# Editing a nanobody against a Vibrionaceae chemotaxis protein

The target is a chemotaxis protein from Vibrionaceae, possibly just one domain of it. The site lies mostly on beta strands and mixes charged, polar and aromatic side chains.

Target sequence: MIISGQILSETDLQIKTRTNPNTGEVTKTGSMRLLTLDPTDIIDVRISTEQMNAGAIDALKKFIGKQTDFKIAYRNFSFADDNGKHIAMSGFNLVELPKQA

Starting nanobody sequence: EVQLLESGGGEVQPGGSLRLSCAASGFTFSDSDMSWYRQAPGKQREWVSYISDGGTRYYAESVKGRFTISRDNAKNTLYLQMSSLRAEDTAVYYCAKLLGPGPWPMPLGEADVWGQGTLVTVKP

Modelled complex:
């Protein structure tokens, strides 16, 4: 879906890293906090490792303070552990970087 | 170069068992999270099972209780023990080295490198 909103500051772009202690390999995910305007709300949108490796944070910084259309998707995922315990997760994900007209 | 080579596929009757293997090279296998995926003809690729570098295992609901993922770090090999096979399990099965946490809600990881796949056919 497309939602209109803005990133208010750099602190609304978060980076999570994991460093493999044996190889030094670093992986990243991110999140973006949006103020939406129709309806008015605050939502968290996740940024994949693939998007982070493509420079998503630096690209998104260019939109800070600008009312922007974001393409996002709400997704659900469930799975079981070794004991059969059901685990379910859901949330918004960035589908692609926004485009400027 | 990271390489993954799946084997152990074949034809089996319903209720049968197969063990898939994935030989890994070109990376530190013991430090990598790994997954199995599958793709049936005309369907989207779907996640089947996950194993962390520390041995934590997760399964898709459709295979829980029937499939067991395991790893042998000394042999750089990932396994999928499949039992109680059904017609809907017919697919090409892929081994994957995971890059890291993927798009939510796929916290189990985003695939970095795929194997060539091994075909499992469960006869009707």
């Amino acid at each position: 879906m497309i939602i209109s909103g803005q990133i208010l500051s750099e602190t609304d772009l978060q980076i999570k890293t994991r460093t493999n202690p044996n190889t030094g390999e670093v992986t990243k995910t991110g999140s973006m906090r949006l103020l939406t305007l129709d309806p008015t709300d605050i939502i968290d949108v996740r940024i994949s490792t693939e998007q982070m490796n493509a420079g998503a944070i630096d690209a998104l910084k260019k939109f800070i303070g600008k009312q922007t259309d974001f393409k996002i998707a709400y997704r659900n995922f469930s799975f079981a552990d070794d004991n059969g315990k059901h685990i379910a997760m859901s949330g918004f994900n960035l589908v692609e970087l926004p485009k400027q007209a | 170069e990271v390489q993954l080579l799946e084997s152990g596929g074949g034809e089996v009757q319903p209720g049968g068992s197969l063990r898939l293997s994935c030989a890994a090279s070109g990376f530190t296998f013991s430090d990598s999270d790994m997954s199995w995926y599958r793709q049936a003809p005309g369907k989207q690729r779907e996640w089947v099972s996950y194993i962390s570098d520390g041995g934590t295992r997760y399964y898709a609901e459709s295979v829980k209780g029937r499939f067991t993922i395991s790893r042998d770090n000394a042999k750089n090999t990932l396994y999928l023990q499949m039992s109680s096979l059904r017609a809907e399990d017919t697919a090409v099965y892929y081994c994957a080295k995971l890059l890291g946490p993927g798009p939510w809600p796929m916290p189990l990881g985003e695939a970095d490198v795929w194997g060539q796949g091994t075909l499992v056919t469960v006869k009707p």

All structures and binding changes here are computed predictions, not laboratory observations. Residues are numbered sequentially along each chain, without an antibody numbering scheme. Each step edits the best binder so far, called the reference, and is compared with it.

## Step 1

Would the p.Pro105Ala variant be expected to bind better or worse than the starting design?

Prediction: Far better, and it becomes the reference. The starting nanobody cannot be placed reliably on the target, whereas this variant can. Ala105, in CDR3, only grazes the target's Arg46, so direct contact explains little. Removing proline's rigid ring may let the loop adopt a more suitable shape.

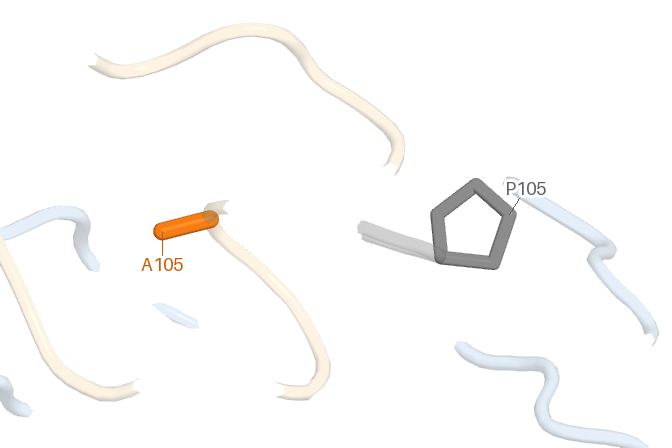
The p.Pro105Ala edit, with the old binder laid onto the new pose, the old side chain gray and the new one orange; target residues, blue in other close-ups, are too distant to draw. The close-ups each come from a single predicted structure, whose polar contacts are dashed; a bond that most other predictions lack is treated as absent in the text.

## Step 2

Assume p.Pro101His is introduced. Is binding predicted to drop?

Prediction: No, it stays about level, and the reference is unchanged. In CDR3, Pro101 rests on the target's Thr29. Histidine instead lies against the target's Arg18 and Thr27 and hydrogen-bonds to Arg18. The binder's Asp33 loses its salt bridge to that same arginine, so gain and loss may cancel.

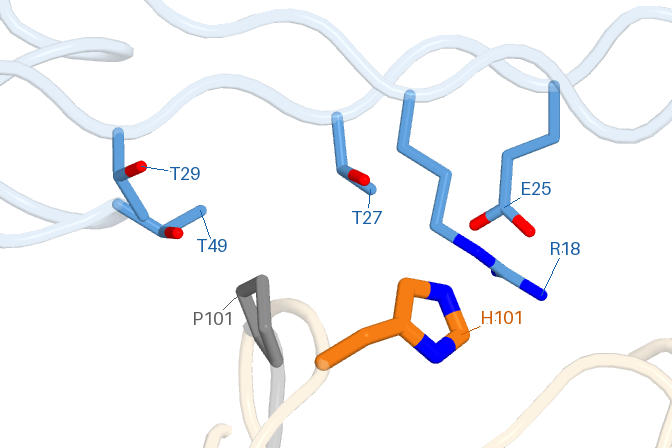
The p.Pro101His edit beside target residues Arg18, Thr27 and Thr29.

## Step 3

Should p.Glu110Ile be considered a downgrade from the reference?

Prediction: Yes, a large one, so Glu110 stays. This CDR3 glutamate forms a salt bridge with the target's Arg46, and with isoleucine there is no dependable pose. A hydrocarbon side chain cannot pair with arginine's charge, which probably contributes.

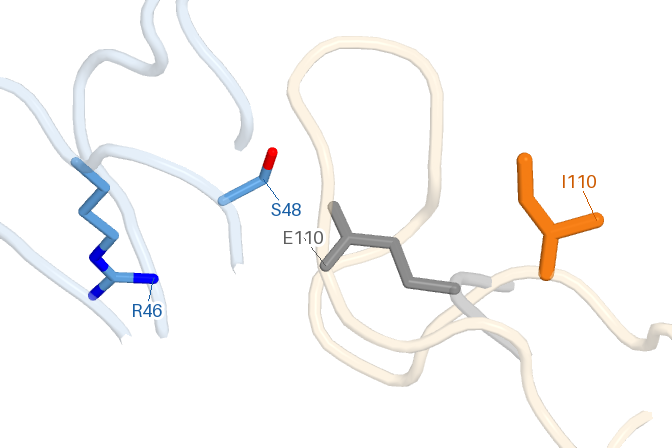
The p.Glu110Ile edit near target residues Arg46 and Ser48.

## Step 4

Is p.Leu99Ser worth making?

Prediction: Probably, yes. A gain in binding is expected, and the edit is carried forward. Leu99 in CDR3 sits against the target's Glu50; serine keeps that contact and adds a hydrogen bond. A small hydroxyl-bearing side chain plausibly suits a carboxylate neighbour better than a greasy one does.

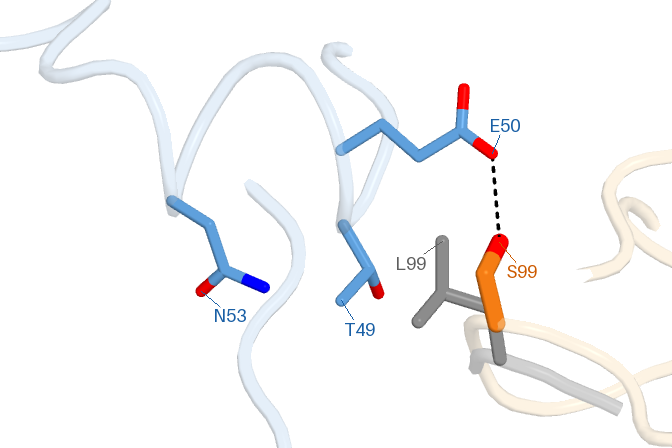
The p.Leu99Ser edit with target residues Thr49, Glu50 and Asn53.

## Step 5

Any predicted binding penalty from p.Arg57Gly with p.Leu108Ile?

Prediction: Yes, a heavy one, and neither edit is kept. In the reference, Arg57 of CDR2 forms a salt bridge with the target's Asp82, while Leu108 of CDR3 leans on the target's Arg75 and Phe77. The variant has no reliable placement. Glycine removes the charge pair and isoleucine shifts the side chain's branch point; either or both could be responsible.

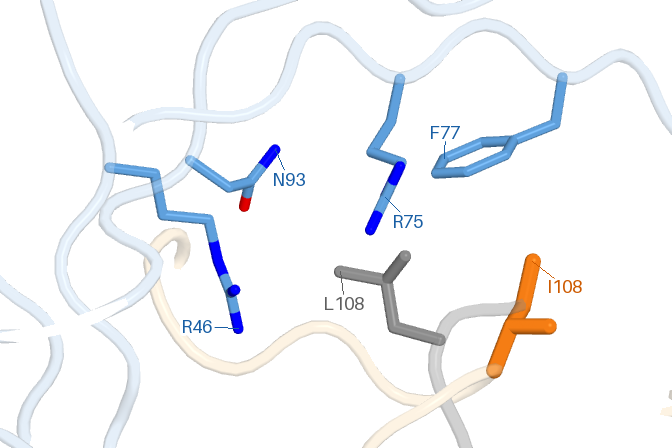
The p.Leu108Ile edit, laid onto the reference pose, near target residues Arg75, Phe77 and Asn93.

## Step 6

What do p.Tyr58Phe and p.Tyr59Asp together do to computed affinity?

Prediction: They reduce it sharply, so the reference stands. In CDR2, Tyr58 lies against the target's Phe79 and Asp81, and Tyr59 makes a backbone-to-backbone hydrogen bond with the target's Ala80. The variant's pose is uncertain. The missing hydroxyl at 58 or the new negative charge near the target's aspartates might be the cause.

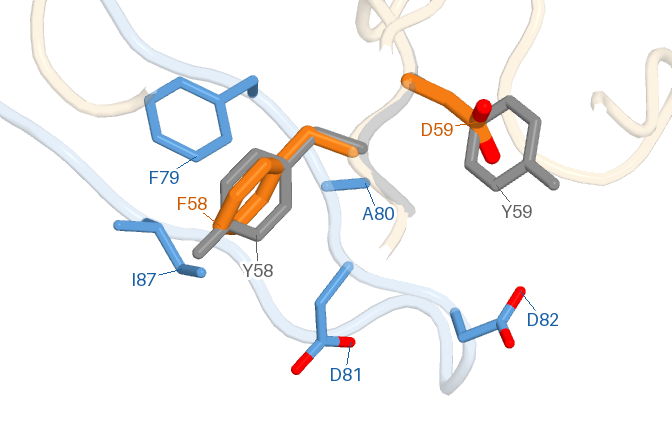
The p.Tyr58Phe and p.Tyr59Asp edits, laid onto the reference pose, beside target residues Phe79, Ala80, Asp81 and Asp82.

## Step 7

Would p.Tyr58Leu with p.Leu108Glu be expected to bind better or worse than the reference?

Prediction: Far worse, and the pair is dropped. Leu58 still touches the target's Phe79 and Asp81. Glu108 gains a salt bridge with the target's Arg75 but gives up leucine's contact with Phe77, and the binder's Tyr59 now meets the target's Asp82. Poorer packing on the two phenylalanines may outweigh these additions.

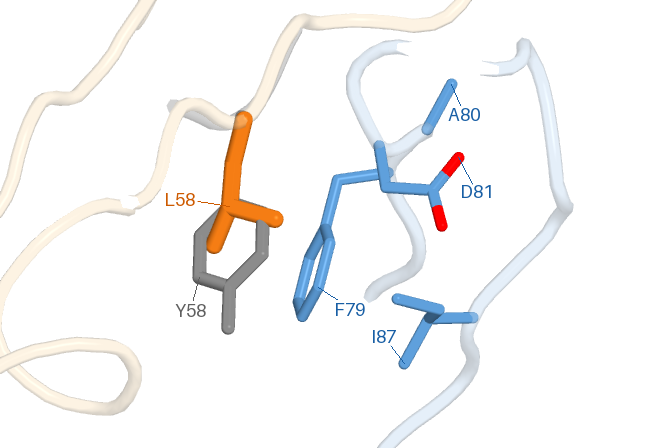
The p.Tyr58Leu edit with target residues Phe79, Ala80, Asp81 and Ile87.

## Step 8

Suppose p.Asp31Asn and p.Tyr59Leu are introduced. Is binding predicted to fall?

Prediction: No, it holds roughly steady, and the reference remains. Like aspartate, Asn31 in CDR1 hydrogen-bonds to the target's Asn20 and Thr23, but it puts no negative charge beside the target's Glu25. Leu59 preserves the bond to the target's Ala80, presumably because it uses only backbone atoms. The binder's Lys64 also comes to rest on the target's Gly84, yet the pair brings no net benefit.

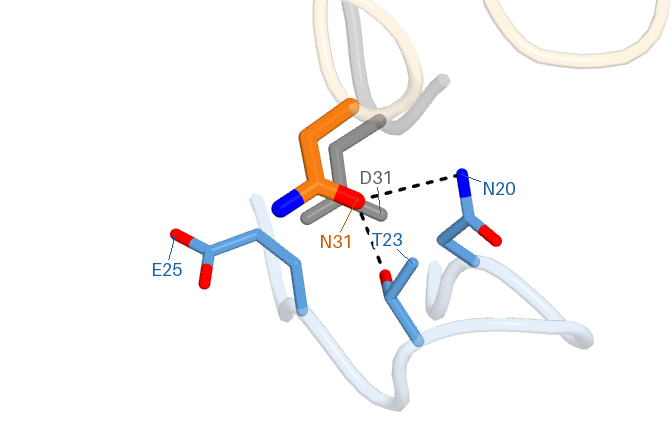
The p.Asp31Asn edit beside target residues Asn20, Thr23 and Glu25.

## Step 9

Does p.Tyr58Leu alone count as a downgrade?

Prediction: Yes, a severe one, so Tyr58 stays. Leucine reaches the same target residues, Phe79 and Asp81, while the binder's Asp31 loses its packing against the target's Glu25. These contacts hardly explain so large a fall; tyrosine's flat ring or hydroxyl may provide a fit that leucine cannot. This edit could by itself account for step 7.

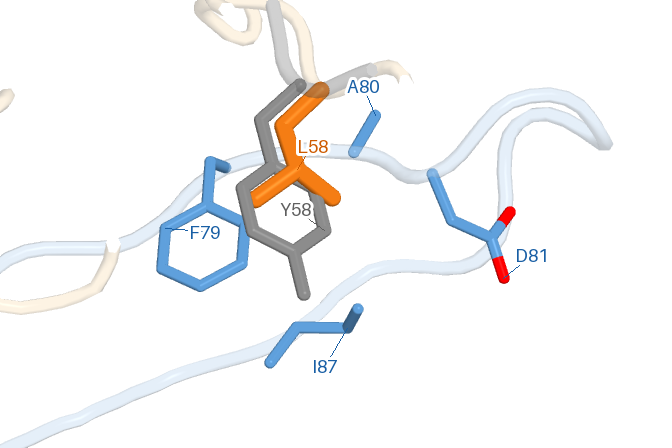
The single p.Tyr58Leu edit among target residues Phe79, Ala80, Asp81 and Ile87.

## Step 10

How about p.Tyr58Asn with p.Ser99Trp: worth it?

Prediction: Probably not. Binding is expected to fall steeply, and both edits are discarded. No trustworthy pose emerges. Asparagine removes the ring that lies on the target's Phe79 and Asp81, while bulky tryptophan replaces the serine bonded to the target's Glu50. Both are plausible causes.

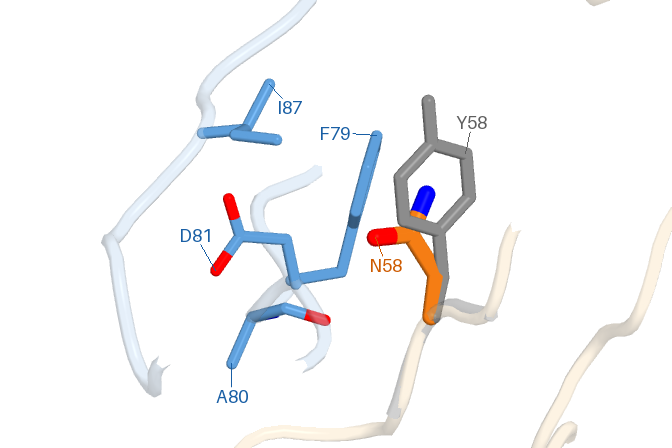
The p.Tyr58Asn edit, laid onto the reference pose, near target residues Phe79 and Asp81.

## Step 11

Is there a modelled binding penalty from p.Asp53Asn with p.Leu108Val?

Prediction: None; it is a bonus, and this variant becomes the reference. Position 53 in CDR2 trades a salt bridge with the target's Arg18 for contact with its Asn20. The shorter Val108 leaves the target's Arg75 and Phe77 and finds no lasting partner. However, the binder's Met106 now meets Phe77 and its Glu110 pairs with Arg75. This rearrangement may help, though neither edit can be credited alone.

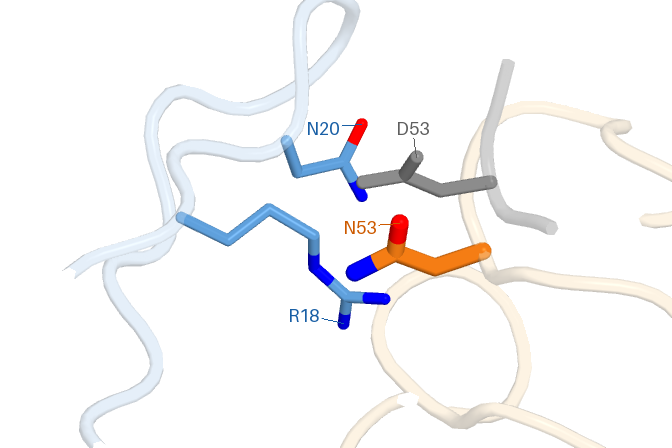
The p.Asp53Asn edit with target residues Arg18 and Asn20.

## Step 12

What do p.Pro107Glu and p.Val108Leu do to predicted affinity?

Prediction: They raise it, and both are carried forward. In CDR3, Glu107 keeps proline's contact with the target's Phe77 and adds packing and a salt bridge with its Arg75. The restored Leu108 touches the target's Arg75 and Asn93. The new contacts made by the binder's Met106 and Glu110 in step 11 disappear, and its Pro101 leaves the target's Thr27. Fuller engagement of Arg75 may more than compensate.

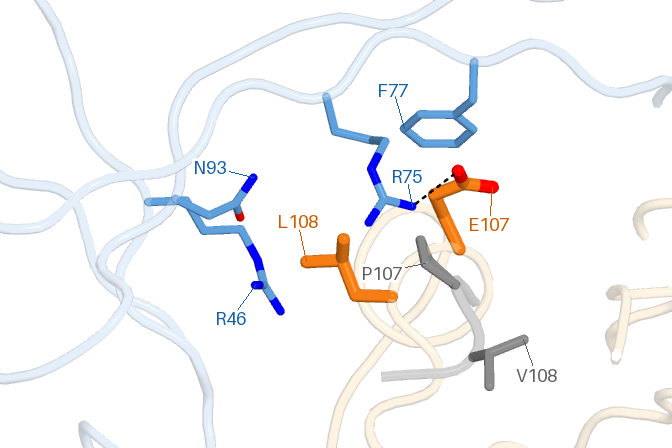
The p.Pro107Glu and p.Val108Leu edits near target residues Arg46, Arg75, Phe77 and Asn93.

## Step 13

Would p.Glu110Ser make modelled binding better or worse?

Prediction: Worse than the reference, which keeps its glutamate. Serine loses the salt bridge to the target's Arg46 and only brushes its Glu50. The binder's Glu107 also stops packing against the target's Arg75. Together with step 3, this suggests that position 110 needs a negative charge with some reach.

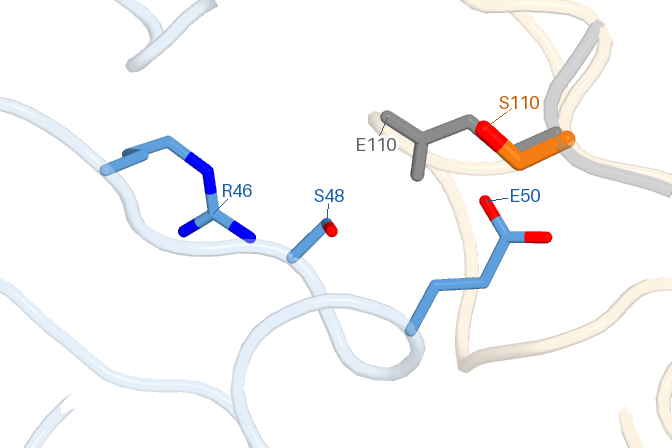
The p.Glu110Ser edit beside target residues Arg46, Ser48 and Glu50.

## Step 14

Assume p.Asp31Ser and p.Glu107Trp are made together. Is binding predicted to drop?

Prediction: Yes, it drops, and neither is adopted. Ser31 retains the hydrogen bonds to the target's Asn20 and Thr23. Trp107 touches the target's Phe77 but loses the packing and salt bridge with its Arg75. The binder's Lys64 also loses its hydrogen bond to the target's Gly84, and its Leu108 leaves the target's Asn93. The missing charge pair is a likely cause, though it is not isolated.

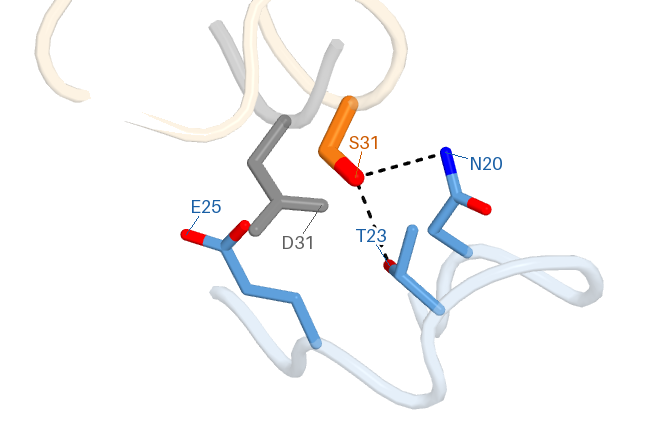
The p.Asp31Ser edit with target residues Asn20, Thr23 and Glu25.

## Step 15

Should p.Asp31Thr with p.Ala105Tyr be regarded as a downgrade?

Prediction: Yes, a major one, and the reference stands. The variant cannot be positioned with confidence. Branched threonine might disturb the hydrogen bonds to the target's Asn20 and Thr23, or tyrosine might be too large where alanine just skims the target's Arg46.

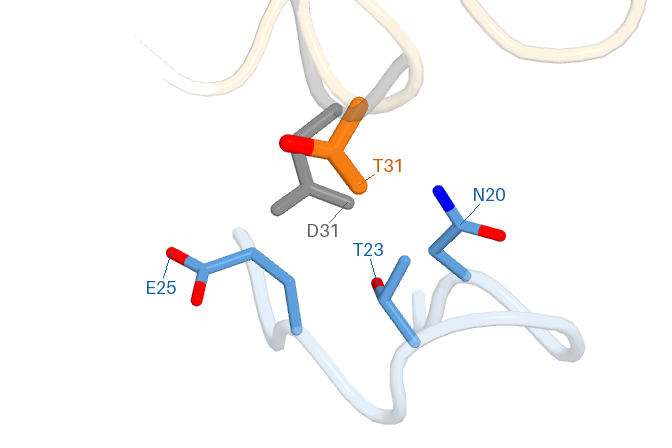
The p.Asp31Thr edit, laid onto the reference pose, near target residues Asn20, Thr23 and Glu25.

## Step 16

Would p.Pro101Leu be worthwhile?

Prediction: Probably not; a large loss of binding is expected, so proline stays. Leucine extends beyond proline's contact with the target's Thr29 to Thr17, Arg18, Thr27 and Lys28. The binder's Asp31, Trp47 and Glu61 gain contacts with the target's Asn22, Phe77 and Phe79, respectively. However, the binder's Ser30 and Asp31 lose their hydrogen bonds to the target's Asn20, and Asp31 loses its bond to Thr23. Leucine may shift the binder enough to unseat CDR1.

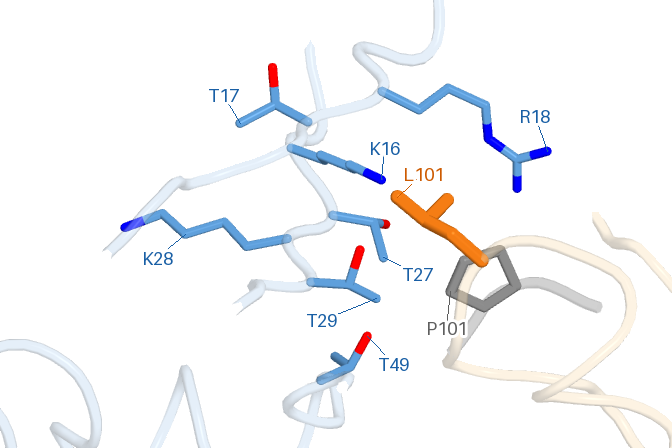
The p.Pro101Leu edit among target residues Thr17, Arg18, Thr27, Lys28 and Thr29.

## What does this target want from a binder?

The best design comes from step 12. It carries p.Asp53Asn, p.Leu99Ser, p.Pro105Ala and p.Pro107Glu, has a confidently modelled interface, and is predicted to bind far better than the start.

Final sequence: EVQLLESGGGEVQPGGSLRLSCAASGFTFSDSDMSWYRQAPGKQREWVSYISNGGTRYYAESVKGRFTISRDNAKNTLYLQMSSLRAEDTAVYYCAKLSGPGPWAMELGEADVWGQGTLVTVKP

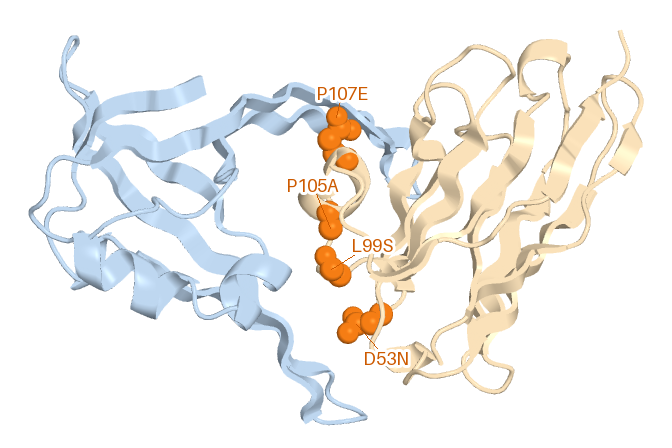
The whole final complex, with the target pale blue, the binder pale orange and side chains that differ from the start as orange spheres.

The predictions favor a hydrophobic core flanked by charge pairs. The binder's Trp47, Tyr58, Pro103, Trp104 and Met106 cover the target's patch of Phe77, Phe79 and Met89, although only Tyr58 is tested here. Around them, the binder's Glu110, Glu107, Asp33 and Arg57 pair with the target's Arg46, Arg75, Arg18 and Asp82, respectively. The evidence is most direct for Glu110.

Elsewhere on the binder, the predictions favor alanine at 105, a small hydrogen-bonding residue at 99, and a polar residue at 31 that reaches the target's Asn20 and Thr23. Position 59 appears to work through its backbone.

They argue against replacing Tyr58, removing the charge at 110, or placing proline at 105 or leucine at 101. Extra contacts appear to offer little when they displace existing hydrogen bonds or salt bridges.